# Mutations at the interface between a minibinder and acylphosphatase

The binder covered a surface of a Bacillota acylphosphatase made up of one helix, the loops around it and a small part of a strand. This surface mixed aromatic side chains with charged and polar groups. The binder was a helical protein of 65 residues that met it with helices 1 and 3. All structures and outcomes described here were computed predictions, and none was measured experimentally.

Target sequence: MIRRHYYFSGEVQGVGFRFRCEQIASKLHLTGWCKNLYDGRVEVELQGEPLNVNMFVSQISKQPWIEITNVEESDQPVNKSEKKFTVRYY

Starting binder sequence: SEEERREEIRNKIAGRLFYYKGYYKKKTGNRFEAIRLATEKVRKEMSQYTEEQLLEGIKKFLYHL

Computed backbone of the complex, before any changes:
């Protein structure tokens, strides 16, 4: 089990990005959260099986109307008590 | 389960709304018009669903805008 933090830049707000994150995370059995940032990026944290965490970025980049121009990625400690993927508003 | 079925329908409707919102935003350049047109299109395209099901999907879409 691994956990990663992302900043996604590009056409990522107002295009269903957080909705698609929720759907993909559910299908890949990932827990975490996502939120819009005031600077136009989307911030995401995900955890789960390494292959599925890696597959998330590939799948989110293929969604309609989403255009990712940059991804900043870093490792995070696993949160074993986290049970779901949530959308945040702050 | 029944709740899983309801969520599946909400997500299906919301997904189509995001697709058409993007399509109409590209055509009109206007966010509010794109939302209005996408909602109108989805209500017509997915008329096999009940009004309650459509409203739940629309609410999920608006929640994620």
């Amino acid at each position: 089990m691994i956990r990663r933090h992302y900043y996604f830049s590009g056409e990522v707000q107002g295009v269903g990005f957080r909705f698609r994150c929720e759907q993909i995370a559910s299908k890949l059995h990932l827990t975490g959260w996502c939120k819009n940032l005031y600077d136009g990026r989307v911030e995401v944290e995900l955890q789960g099986e390494p292959l599925n965490v890696n597959m998330f970025v590939s799948q989110i980049s293929k969604q309609p109307w989403i255009e990712i121009t940059n991804v900043e990625e870093s490792d995070q400690p696993v949160n074993k008590s986290e049970k779901k993927f949530t959308v945040r508003y702050y | 389960s029944e709740e899983e079925r309801r969520e599946e329908i909400r997500n299906k409707i919301a997904g189509r709304l995001f697709y058409y919102k993007g399509y109409y935003k590209k055509k009109t350049g206007n966010r509010f018009e794109a939302i209005r047109l996408a909602t109108e299109k989805v209500r017509k395209e997915m008329s096999q669903y009940t009004e309650e099901q459509l409203l739940e999907g629309i609410k999920k879409f608006l929640y994620h805008l």

Binder helix 1 lay across target F19 and reached the target loops containing G14 and W65. Helix 3 approached target F19 as well, along with target R18, E22, V87 and Y89. Each candidate was made from, and compared with, the best design so far, called the reference.

## The target helix and its neighbouring loops

The first candidate combined Y63V and H64W and ranked worse than the starting design. Valine lost the tyrosine's packing and backbone hydrogen bond with target Y89. Tryptophan lay against target R18, F19 and V87, but lacked the histidine's hydrogen bonds to target R18 and E22. Either mutation could have been responsible.

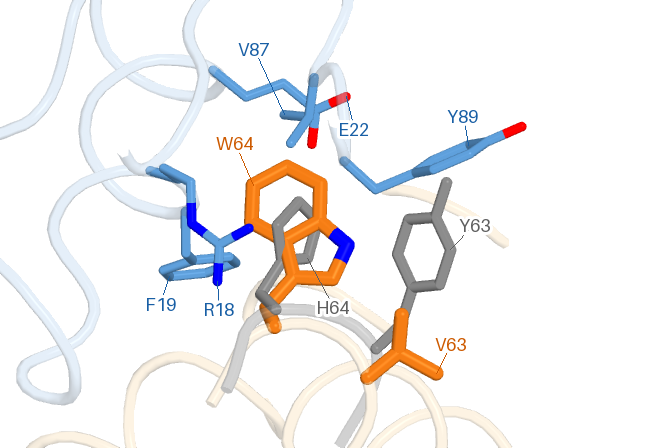
Y63V and H64W are shown with target R18, F19, E22, V87 and Y89, with old side chains gray, new ones orange and target residues blue. Throughout, dashed lines are the polar contacts of just the one model drawn; the text goes by what most predictions agree on, which may be fewer bonds.

G15S with Q48E increased predicted affinity. In helix 1, serine kept the backbone hydrogen bond to target R20, added a side-chain hydrogen bond to it and packed against target F19. Binder position 48, in a loop, made no lasting target contact in either form. Serine was therefore the likelier cause, and both mutations entered the reference.

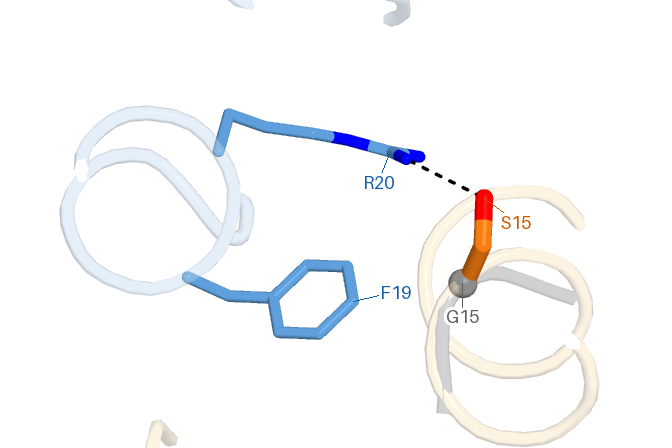
G15S is shown with target F19 and R20.

R31M left the ranking essentially unchanged and was not kept. Neither arginine nor methionine at this helix 2 position engaged the target steadily.

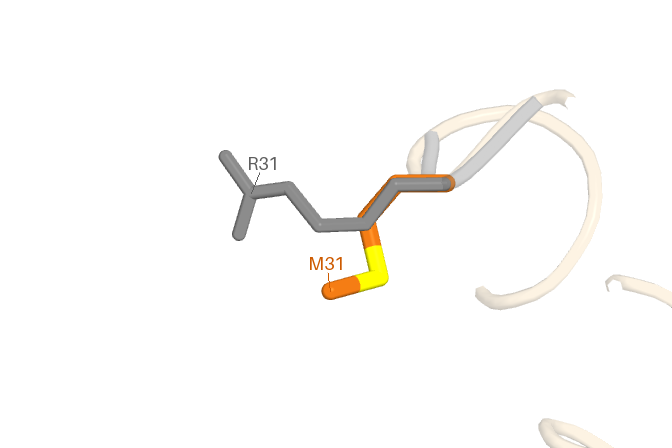
R31M is shown, with no target residue near enough to be drawn.

With K60R, predicted affinity decreased. The helix 3 lysine had rested against target F19 and formed a salt bridge with target E22, whereas arginine only grazed F19. The charge was conserved, so the shape and reach of the side chain probably mattered.

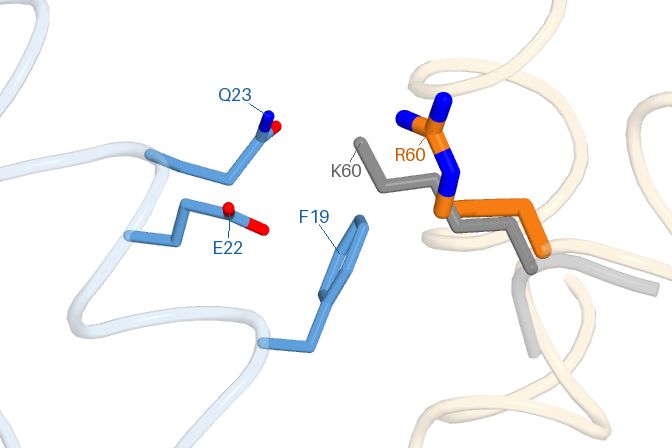
K60R is shown with target F19, E22 and Q23.

The candidate carrying F18K and G22Q ranked far worse and could not be placed on the target with confidence. Binder F18 had covered target V15, G16 and F19, a largely nonpolar patch that would be expected to suit lysine poorly. Binder G22 had just reached target W65, where glutamine may have lacked room. The two effects were not separated.

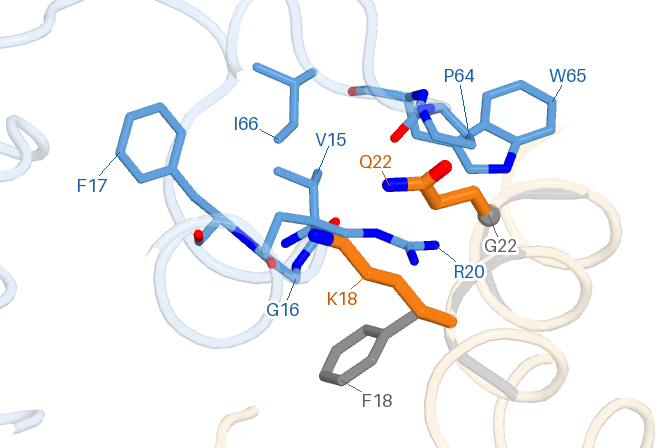
F18K and G22Q, laid onto the earlier design's pose, are shown with target V15, G16, F17, R20, P64, W65 and I66.

K26V ranked about level with the reference and was set aside. Both residues packed against target W65 from helix 1, suggesting that this contact relied on the lysine's hydrocarbon portion more than its charge.

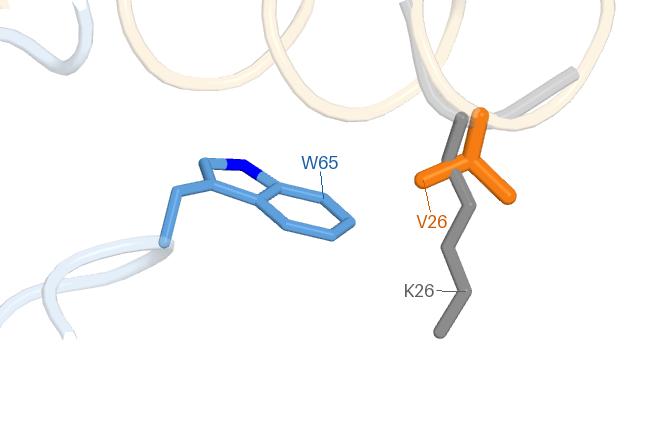
K26V is shown with target W65.

## The flanks at target Y89, W65 and G14

N11H together with H64R decreased predicted affinity. In helix 1, histidine kept the asparagine's packing against target F19 and Q23 but lost its hydrogen bond to Q23. Binder R64 formed a salt bridge with target E22 and a hydrogen bond with target Y89, but gave up packing against target R18. Binder Y63 also stopped packing against Y89. The new polar contacts apparently did not offset these losses.

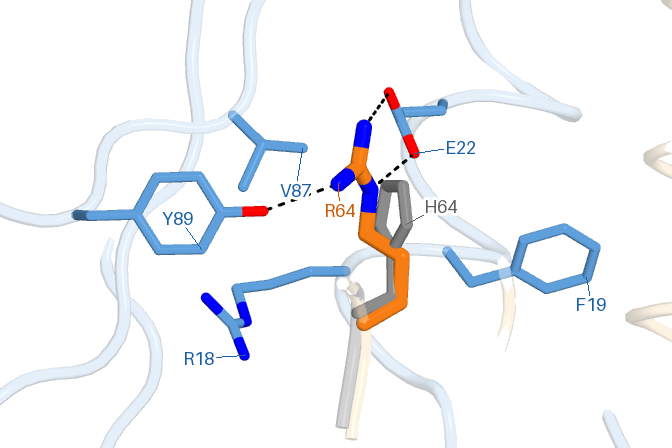
H64R is shown with target R18, F19, E22, V87 and Y89.

Y63L ranked better and was carried forward. Leucine still packed against target Y89, although the backbone hydrogen bond disappeared. It may have fitted the ring more comfortably than tyrosine while offering reach that the earlier valine lacked, but the contacts alone did not explain the gain.

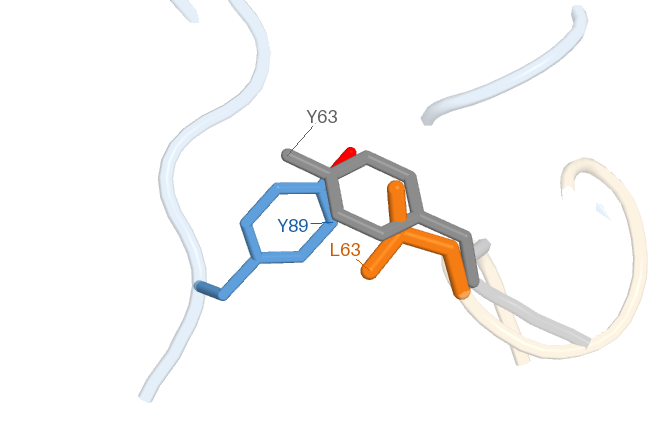
Y63L is shown with target Y89.

G22Y caused a large decrease in predicted affinity, and no reliable bound arrangement emerged. Glycine had sat at the edge of target W65. Both candidates with a larger residue here fared similarly, suggesting that helix 1 passed too close to this loop to accommodate bulk.

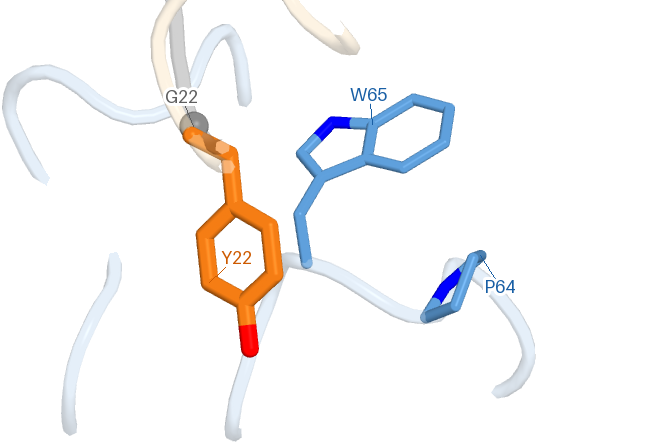
G22Y is shown with target P64 and W65.

H64R alone made little difference to the ranking and was not adopted. Arginine again formed a salt bridge with target E22 and a hydrogen bond with target Y89. However, binder K60 lost its own salt bridge to E22, so one ion pair appeared simply to replace another. Binder L63 also exchanged packing against Y89 for a backbone hydrogen bond. The result pointed to N11H as the liability in the earlier pair, although the reference had since changed at position 63.

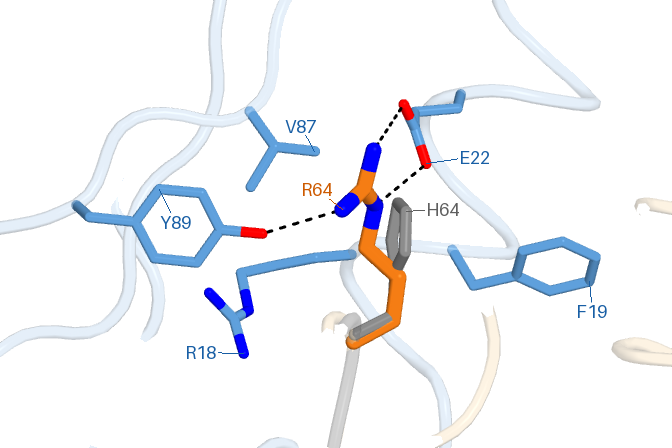
H64R is shown with target R18, F19, E22, V87 and Y89.

Y19L with L65D ranked worse. Binder L19 preserved the tyrosine's packing against target P64 and its backbone hydrogen bond to target W65. At the binder's C-terminus, aspartate only brushed target G14 and R18, and the backbone hydrogen bond to R18 passed to binder H64. The smaller side chain at position 19 or the added terminal charge could have accounted for the decline.

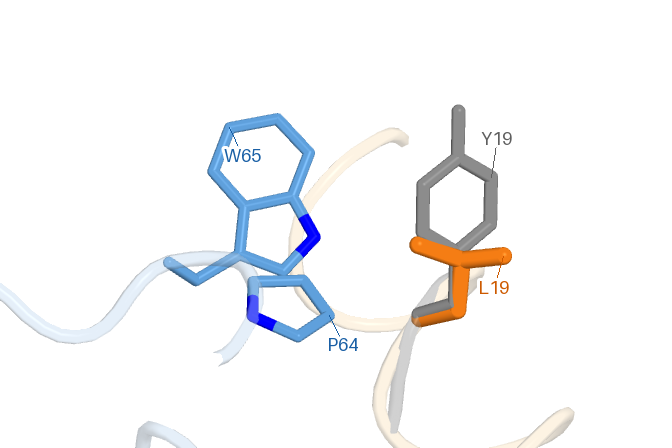
Y19L is shown with target P64 and W65.

Predicted affinity increased with K21H and K25R, and both helix 1 mutations joined the reference. Histidine replaced the lysine's hydrogen bond to the backbone of target G14 with a glancing contact. Arginine just reached target V15, whereas binder K25 had made no steady contact. Binder L65 also lost its backbone hydrogen bond to target R18. These changes offered no clear reason for the improvement.

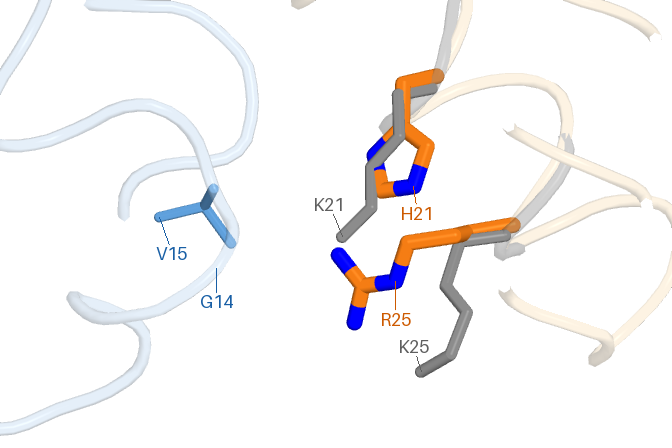
K21H and K25R are shown with target G14 and V15.

## The surface around target F19

The combination of N11Y and K60Y ranked far worse. Both tyrosines lay against target F19, but position 11 lost contact with target Q23, and position 60 traded its salt bridge with target E22 for a hydrogen bond. As with K60R, losing the ion pair may have been costly, although N11Y could also have contributed.

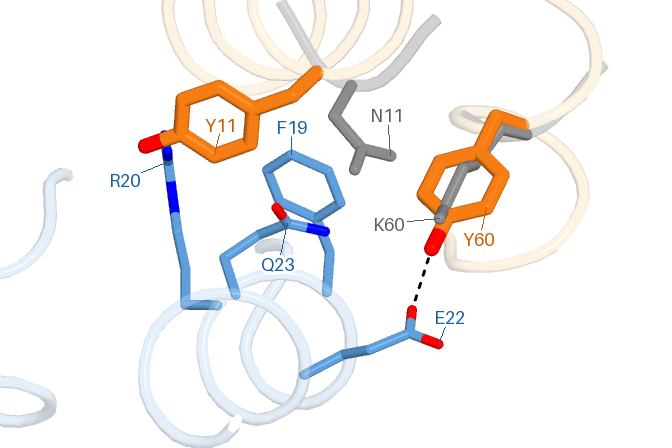
N11Y and K60Y are shown with target F19, R20, E22 and Q23.

N11S with H64G decreased predicted affinity. Serine retained contact with target F19 but not Q23. Glycine gave up the histidine's packing against target F19 and V87 and only skimmed target R18 and Y89. Binder F18 also stopped packing against target V15. The two smaller residues probably left too much of this surface uncovered.

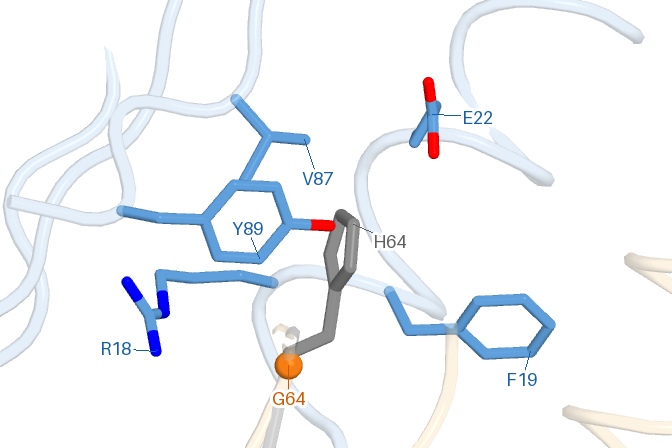
H64G is shown with target R18, F19, E22, V87 and Y89.

The H64L candidate ranked better and became the reference. Histidine had by then lost its hydrogen bond to target E22 and simply packed against target F19 and V87. Leucine kept this packing and extended it to target Y89, consistent with a nonpolar side chain suiting those neighbours. Elsewhere, binder Y19 gained packing against target W65, while binder F18 lost it against target V15.

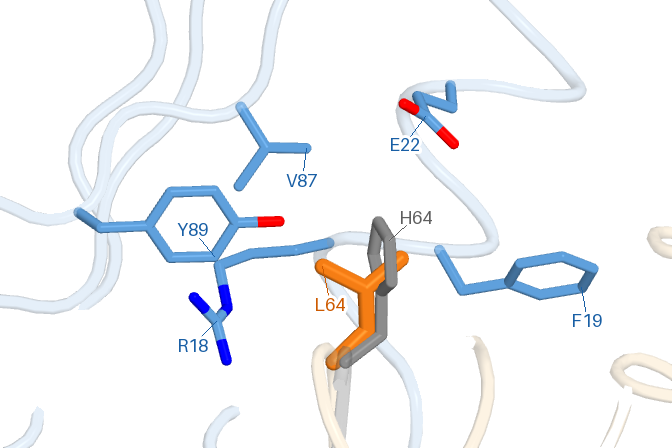
H64L is shown with target R18, F19, E22, V87 and Y89.

When Y23E was paired with L64D, predicted affinity decreased. Glutamate in helix 1 still touched target W65, as tyrosine had. Aspartate gained hydrogen bonds with target R18 and Y89, but lost target V87 and brought a negative charge close to target E22. Binder Y19 lost its packing against W65, while binder F18 regained target V15. Charge repulsion was a plausible cause, though neither mutation was tested alone.

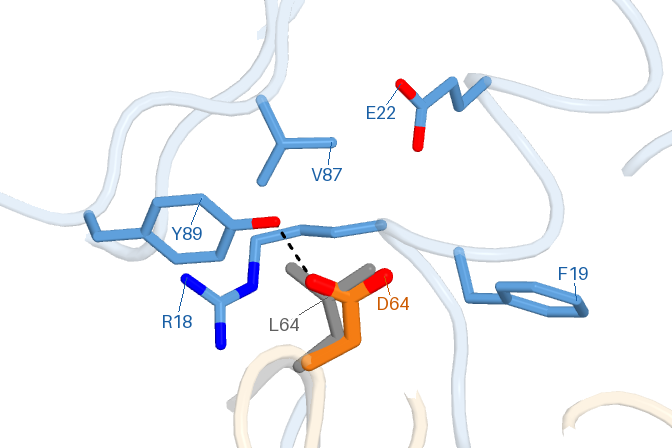
L64D is shown with target R18, F19, E22, V87 and Y89.

F18V ranked worse than the reference. Valine still contacted target G16 and F19, but binder N11 lost its packing against F19, and binder S15 lost its backbone hydrogen bond to target R20. The phenylalanine ring may have seated helix 1 more effectively than the small, branched valine.

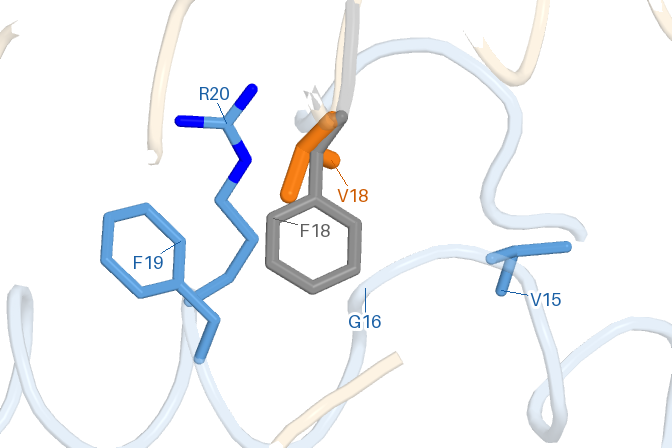
F18V is shown with target V15, G16, F19 and R20.

## The whole interface

The best design was the H64L candidate, which carried G15S, K21H, K25R, Q48E, Y63L and H64L. It ranked far better than the starting design, and its interface was predicted with confidence.

Final binder sequence: SEEERREEIRNKIASRLFYYHGYYRKKTGNRFEAIRLATEKVRKEMSEYTEEQLLEGIKKFLLLL

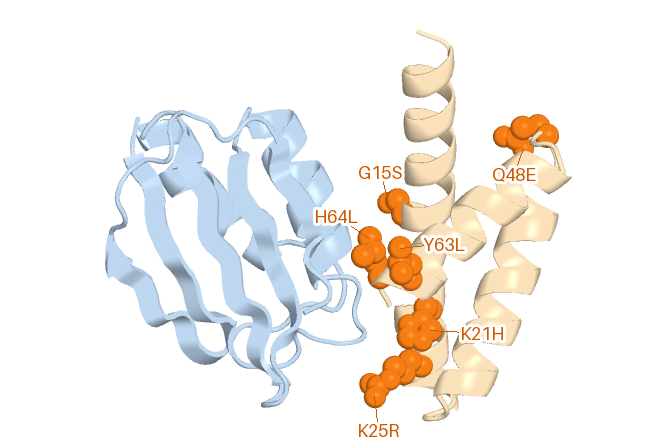
The final complex is shown with the target pale blue, the binder pale orange and the side chains that differ from the start as orange spheres.

The predictions favored a binder that surrounded target F19 from two helices. On helix 1, this meant an aromatic residue at position 18, alanine at 14, asparagine at 11 reaching target Q23, and probably a small hydrogen-bonding residue at 15 for target R20. On helix 3, it meant lysine at 60, paired with target E22, and leucines at 63 and 64, which together covered target V87 and Y89. Binder Y19, Y23 and K26 packed against target W65, with valine tolerated at 26 and glycine apparently leaving the necessary room at 22.

The predictions disfavored bulk at binder position 22, a smaller residue at 18 and both replacements tried for K60. On the weaker evidence of paired mutations, they also disfavored replacing N11 or placing glycine, aspartate or tryptophan at 64. Around position 64, well-fitted nonpolar packing ranked better than additional polar contacts.